Side-chain swaps in a minibinder against a Panicum TPR domain-containing protein

The target was the At2g35280-like TPR domain-containing protein from Panicum, possibly a single domain of it.

Target sequence: MEARRRHRSSLAELPIDLAIKIAGRLAATSERPMDDLRALRATCRRMLRVCGEPEVGQRVALGWFADDMSWDDPVGYATLVGRLTKVGNSEACFLTGMEVAFRKGTPLASVCTVELQRAAEFGHNLAAYVAAILLYRANDDAVSDDAARRYMRQVECEEEAVAVSAASRGDG

Starting binder sequence: MFKSRLEMFKKLMEIIRKELPDKSEEEIFELLAEAWYLMKKSPPKDEEALEKAVKAFLKKVSQ

Here is the predicted structure of the unmutated complex.
Amino acid sequence: MEARRRHRSSLAELPIDLAIKIAGRLAATSERPMDDLRALRATCRRMLRVCGEPEVGQRVALGWFADDMSWDDPVGYATLVGRLTKVGNSEACFLTGMEVAFRKGTPLASVCTVELQRAAEFGHNLAAYVAAILLYRANDDAVSDDAARRYMRQVECEEEAVAVSAASRGDG
Amino acid sequence: MFKSRLEMFKKLMEIIRKELPDKSEEEIFELLAEAWYLMKKSPPKDEEALEKAVKAFLKKVSQ
Repeated sequence: MEARRRHRSSLAELPIDLAIKIAGRLAATSERPMDDLRALRATCRRMLRVCGEPEVGQRVALGWFADDMSWDDPVGYATLVGRLTKVGNSEACFLTGMEVAFRKGTPLASVCTVELQRAAEFGHNLAAYVAAILLYRANDDAVSDDAARRYMRQVECEEEAVAVSAASRGDG
Repeated sequence: MFKSRLEMFKKLMEIIRKELPDKSEEEIFELLAEAWYLMKKSPPKDEEALEKAVKAFLKKVSQ
């Protein structure tokens, strides 16, 4: 049946590192990253494996398109965000963390910050900022206070780095 | 035109605190959560649009 594709498939010759970078760039820049990745996965088993690499899911630009989905298809949204949270997509971890932390009826002292902290560990600075606030206000122990200070230092260090870069970059 | 979501979030919190100086930090944070979800639905383009949206939200909540 598929004899034609045994030795003529150029997909088998693509260096794995390049294939992963291509899929990751598609995930990061596409207006419809999940549709485009689905199409790429369908081309062969190698691309299915490539698109399954954590780096690819980590780079999916959830951005504003996920907000429309949350209104139009809440089950599909929850499934997508959950899957991307598992692979460590920092935006997905942030969205999951915000949903859990701000669930109505949850006292501030009982707020779970696990996914916000995970997003912060992946470099998500807004998640670090929110996690620091919640850890400092919701808990009254030394471990939580130390974590809150670490995350606030992360935010401050990035702001300092941006300020230094802007100063060295400026012609004035 | 915000340079980052962090800057937008900080500005959002600043505006809420300015408009409601007598509210506790817990009350501010709960309002911030609701305002954040509204901003996701209709993201403001710049600081002026953000302030307008936040003031409208706070007026509605006070009713």

All structures and effects described here were computed, and none was measured by experiment.

Mutant 1. The F29I variant was predicted to keep its affinity. In the binder's second helix, Phe29 had rested against target Phe102, Ile133 and Leu134. Ile29 retained these and reached Arg137, suggesting that this greasy patch did not require an aromatic ring. The starting design remained the baseline, the best design so far.

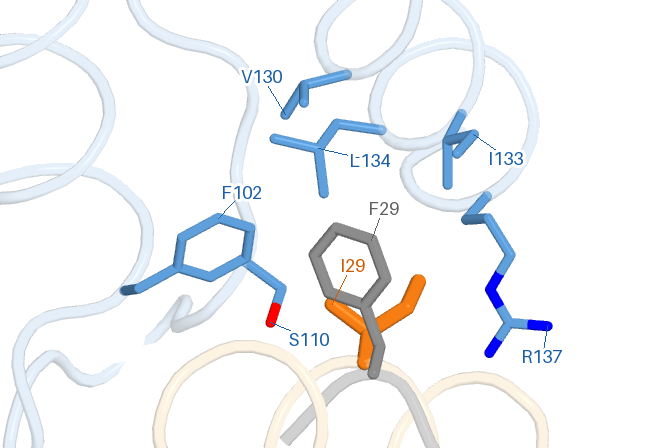
F29I near target Phe102, Ile133, Leu134 and Arg137, with the old side chain in gray, the new one in orange and target residues in blue. In every panel, a dashed line is a polar contact in that particular model; only those that persist from model to model count as bonds in the text.

Mutant 2. The modeled consequence of E34P was weakened binding. Binder Glu34 had made no lasting contact with the target, yet with proline the complex could not be modeled reliably. Proline lacks a backbone amide hydrogen and probably disrupted the second helix.

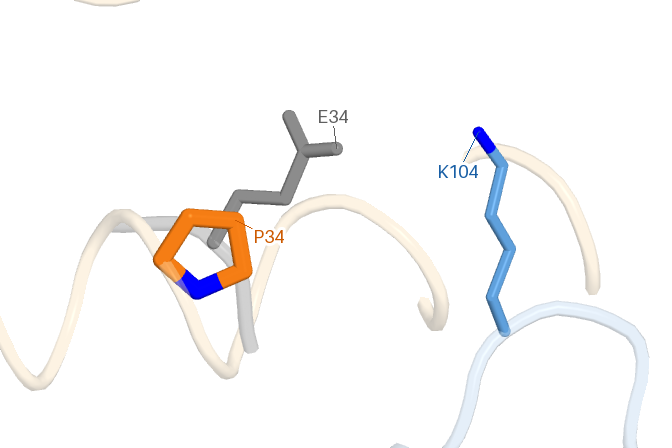
E34P beside target Lys104.

Mutant 3. Together, K10Y, Y37V and P43F presumably made the binder inferior to the baseline, and it docked differently. In the first helix, Lys10 had lain against target Tyr129 and formed a salt bridge with Glu159; Tyr10 instead met Asn125 and Leu126, hydrogen bonding to the latter's backbone. Binder residue 37 only grazed the target before and after, while Phe43, in a loop, found target Trp64 and Asp67. No single swap could be blamed.

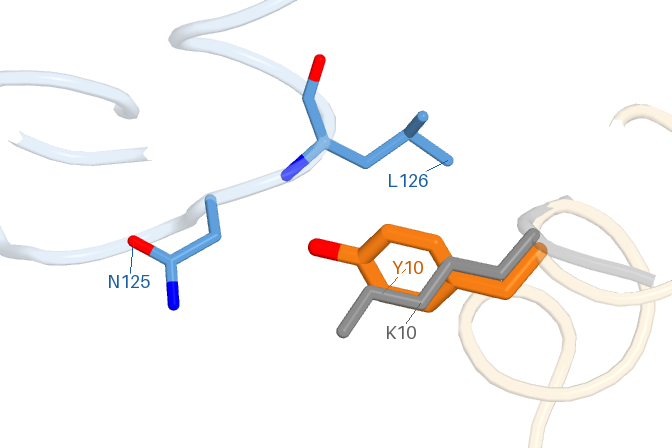
K10Y near target Asn125 and Leu126, with the old binder superposed on the new placement.

Mutant 4. When L6I was modeled, the complex was destabilized. Leu6, in the binder's first helix, had touched target Leu126 and Tyr129, whereas Ile6 kept only Leu126. The binder shifted, and its Trp36 lost target Leu126, although new contacts formed elsewhere. The site appeared sensitive to side-chain shape, since the two residues are equal in size.

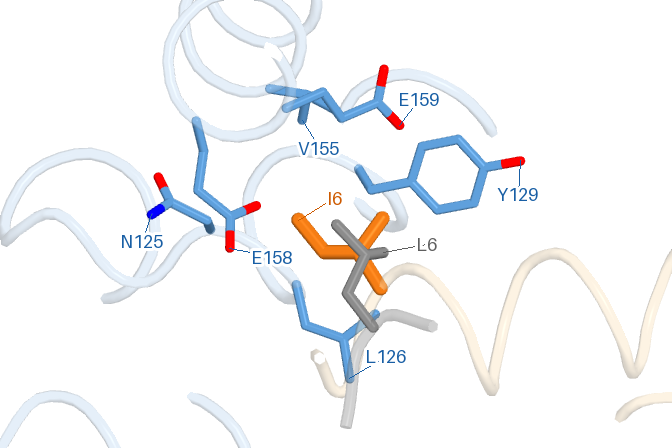
L6I among target Asn125, Leu126, Tyr129 and Glu159.

Mutant 5. For the F9L variant, the predicted strength of binding shrank sharply. Phe9, in the binder's first helix, had nestled against target Leu126, Tyr129 and Val130. Leucine yielded no trustworthy arrangement of the complex, so the cause could not be traced to particular contacts.

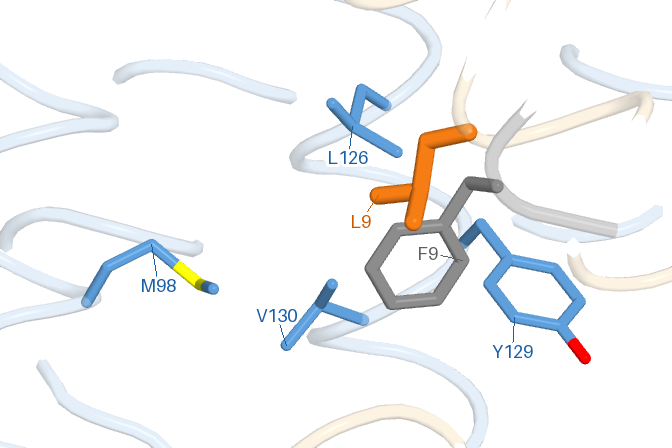
F9L near target Met98, Leu126, Tyr129 and Val130.

Mutant 6. The variant combining M13R, F29I and E30K gained predicted affinity and became the baseline. Met13, in the binder's first helix, had leaned on target Tyr129 and Ile133; Arg13 kept Ile133 and hydrogen bonded to Tyr129. Ile29 gave up target Leu134 for Leu108 and Arg137, and binder residue 30 made no steady contact as either glutamate or lysine. The hydrogen bond was a plausible contributor, as F29I alone had been neutral, but the credit belonged to the set.

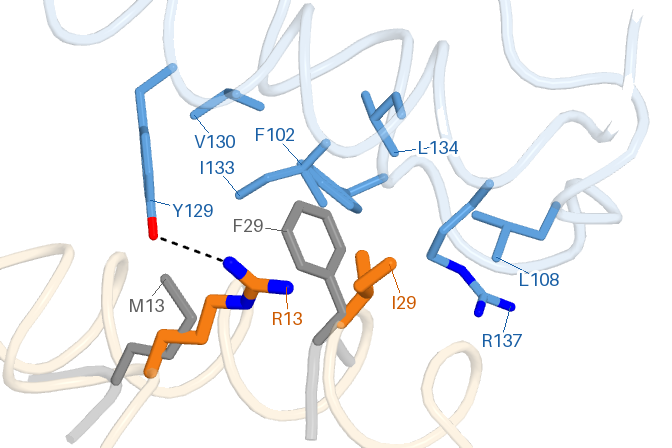
F29I and M13R near target Phe102, Leu108, Tyr129, Ile133 and Arg137.

Mutant 7. The computed consequence of L6Y was greatly weakened binding. In this baseline, binder Leu6 fitted among target Leu126, Tyr129, Val155 and Glu159. Tyr6 lay against His124 and Leu126 instead, and the binder moved, parting its Phe9 from target Val130 and its Lys10 from Tyr129 and Glu159. As with isoleucine, a different shape seemed to unseat the first helix.

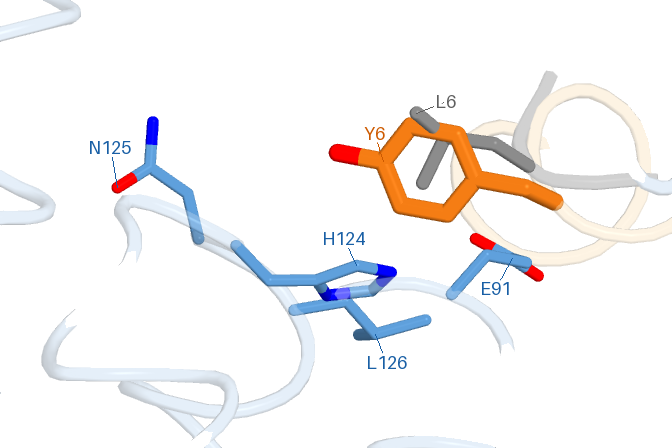
L6Y near target His124, Asn125 and Leu126, with the old binder overlaid on the new placement.

Mutant 8. R13V presumably left the binder inferior to the baseline in binding the target. Valine lost the hydrogen bond to target Tyr129 and only brushed that residue and Ile133. Binder position 13 apparently needed the reach that methionine and arginine both offered.

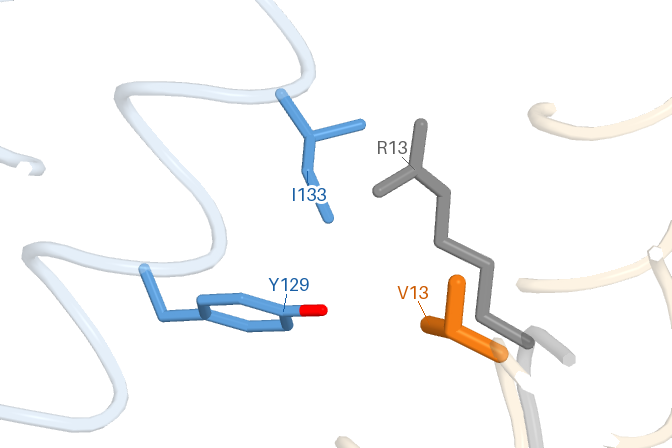
R13V beside target Tyr129 and Ile133.

Mutant 9. When K41R was modeled, the complex was stabilized, and the swap was carried forward. Lys41, late in the binder's second helix, had rested on target Trp71. Arg41 kept that contact and added a salt bridge to Asp68. Its flat, charged guanidinium group probably suited a site offering both an aromatic ring and an acid.

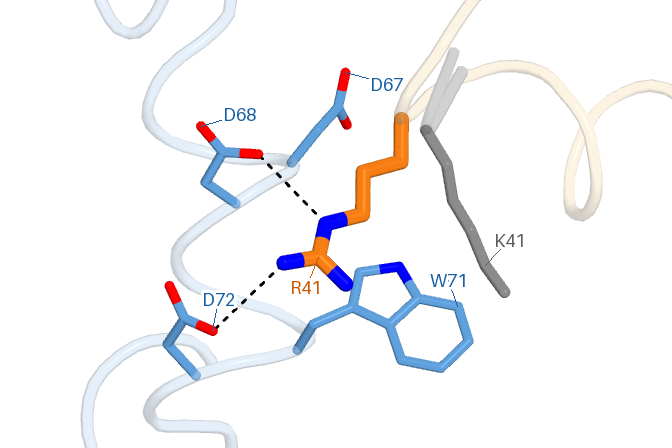
K41R near target Asp67, Asp68, Trp71 and Asp72.

Mutant 10. For the A33G variant, the computed strength of binding grew, making it the new baseline. Ala33, in the binder's second helix, had pressed against target Phe102, which glycine scarcely reached. Meanwhile, binder Arg5, Met8 and Trp36 gained contact with Phe65 in a target loop. Removing the methyl group may have let the helices settle differently, though the local contact did not explain the gain.

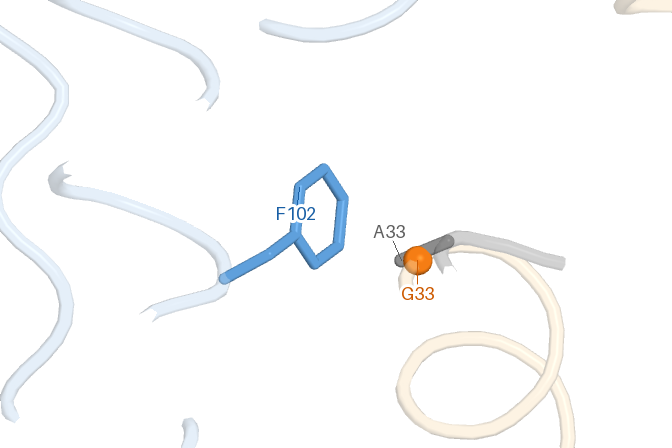
A33G opposite target Phe102.

Mutant 11. The variant carrying R5V, M39R and K40A lost predicted affinity. Arg5, in the binder's first helix, had a salt bridge to target Glu91, a hydrogen bond to His124 and contacts with Trp64 and Phe65; valine merely skimmed Leu126. Lys40, in the second helix, had engaged target Asp67, Tyr77 and Phe65, all lost with alanine. Arg39, replacing an unengaged methionine, took over the salt bridge to Asp67, but this apparently did not compensate.

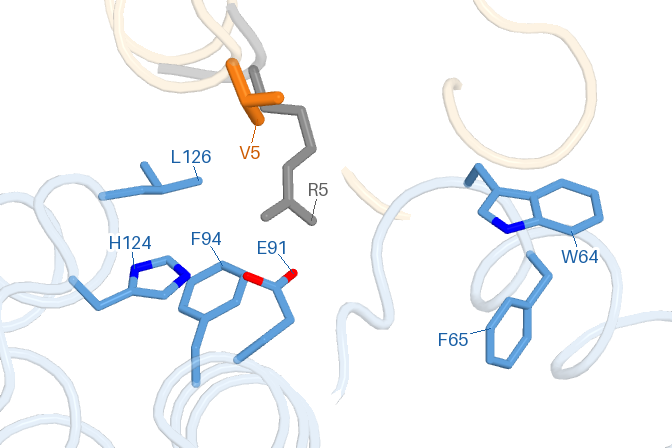
R5V near target Trp64, Phe65, Glu91, His124 and Leu126.

Mutant 12. The predicted consequence of R5Q, K40S and R41H together was weakened binding. Binder Gln5 retained only target Trp64, and Ser40 hardly reached Trp64 or Asp67. His41 stayed against target Trp71 and added a hydrogen bond to it. As in mutant 11, losing the salt bridges to target Glu91 and Asp67 was a likely cause, but the swaps could not be separated.

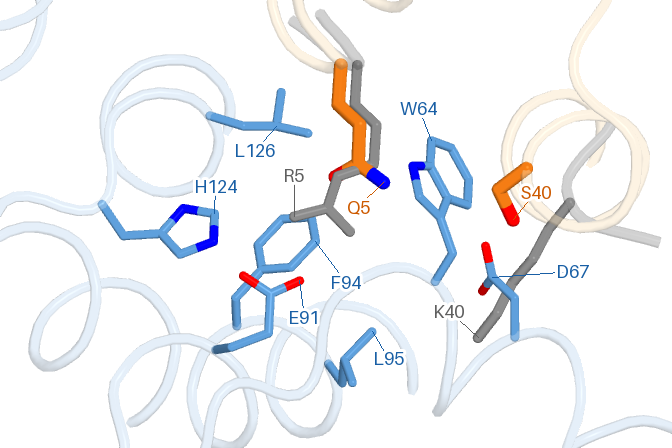
R5Q and K40S near target Trp64, Asp67, Glu91 and His124.

Mutant 13. K10T presumably made the binder far inferior to the baseline. Threonine lost both the contact with target Tyr129 and the salt bridge to Glu159, and only grazed Leu126. Binder Arg5, Met8 and Trp36 also left target Phe65. Consistent with mutant 3, position 10 seemed to need lysine's long aliphatic stem and positive tip.

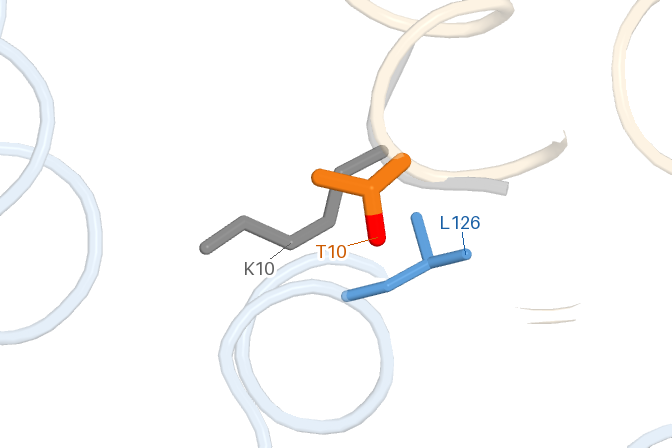
K10T beside target Leu126, with the old binder superposed on the new placement.

Mutant 14. When F9Y, E25N and W36F were modeled together, the complex was destabilized. Binder Tyr9 kept target Leu126 and Val130 but lost Tyr129. In the second helix, Asn25 lost the contact that glutamate had made with target Arg137. Phe36 held target Phe94 and Met98 and gained Trp64, but missed Phe65 and Leu126, which the larger tryptophan had spanned. Any of these losses could have contributed.

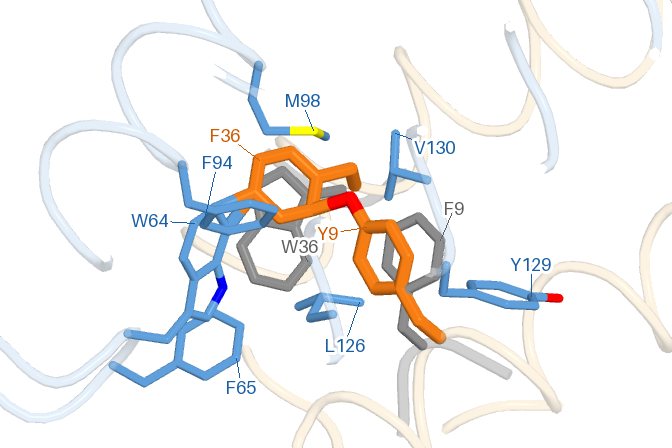
F9Y and W36F among target Phe65, Phe94, Met98, Leu126, Tyr129 and Val130.

Mutant 15. For the F9V variant, the predicted strength of binding persisted, and the baseline was unchanged. Binder Val9 kept target Leu126 and Tyr129 but not Val130, while binder Arg5 moved from target Trp64 and Phe65 to Leu126. A ring was therefore not essential here. The contacts did not explain why valine was tolerated when leucine, on an earlier baseline, was not.

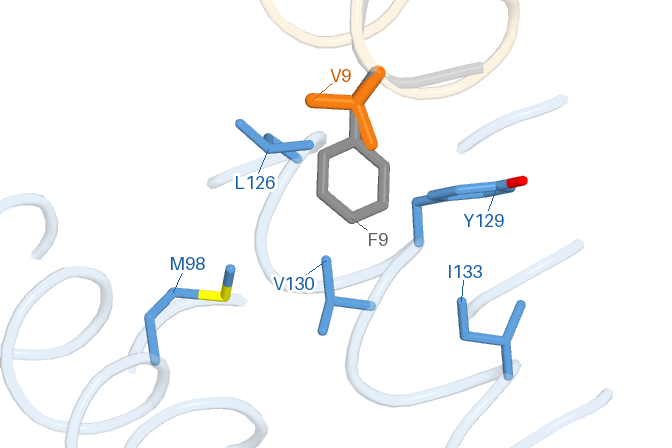
F9V near target Leu126, Tyr129 and Val130.

Mutant 16. The Y37S variant was expected to keep its affinity, and it did not replace the baseline. Tyr37, in the binder's second helix, had touched target Met98 and hydrogen bonded to the backbone of Met98 and Glu99. Serine made no lasting contact, so these interactions apparently added little. As in mutant 15, binder Arg5 and Met8 left target Phe65 without evident cost.

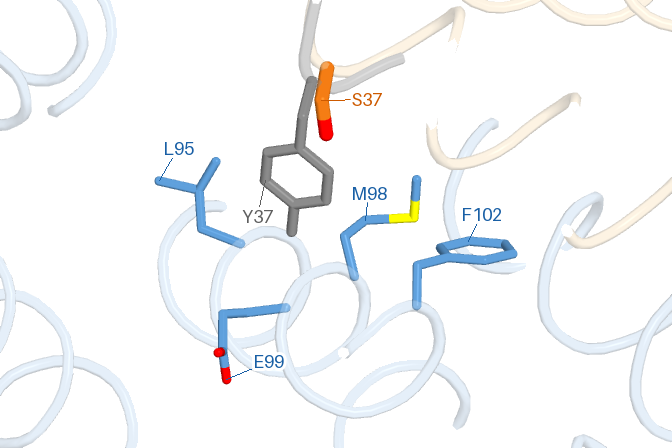
Y37S near target Leu95, Met98, Glu99 and Phe102.

The best design overall was mutant 10, which carried M13R, F29I, E30K, A33G and K41R. Its predicted binding was far better than that of the starting design, and its interface was modeled with confidence.

Final binder sequence: MFKSRLEMFKKLREIIRKELPDKSEEEIIKLLGEAWYLMKRSPPKDEEALEKAVKAFLKKVSQ

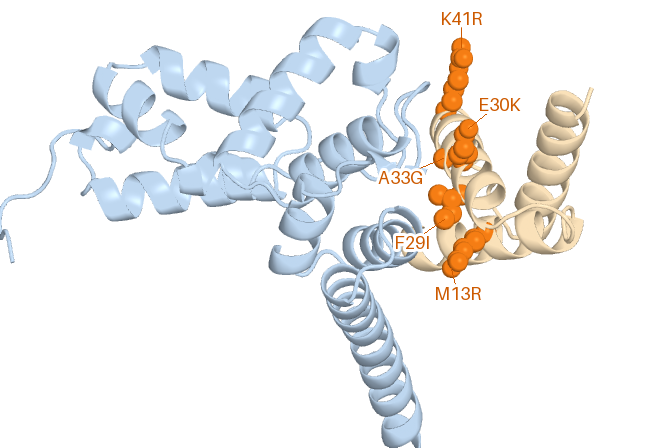
The final complex, with the target in pale blue, the binder in pale orange and the side chains that differ from the start as orange spheres.

The predictions favored a binder whose first helix covered target Leu126 and Tyr129, with leucine at position 6, phenylalanine or valine at 9, lysine at 10 reaching target Glu159, and a long residue such as arginine at 13. On the second helix they favored a hydrophobic residue at 29, glycine at 33 opposite target Phe102, and arginine at 41 against target Trp71, although its salt bridge to Asp68 was absent from the final model. Binder Arg5 and Lys40, paired with target Glu91 and Asp67, and binder Trp36, over target Phe94 and Met98, also seemed worth keeping, but were changed only in combinations. Binder Tyr37 appeared dispensable. The predictions argued against isoleucine or tyrosine at binder position 6, leucine at 9, short side chains at 10 or 13, and proline at 34 within the second helix.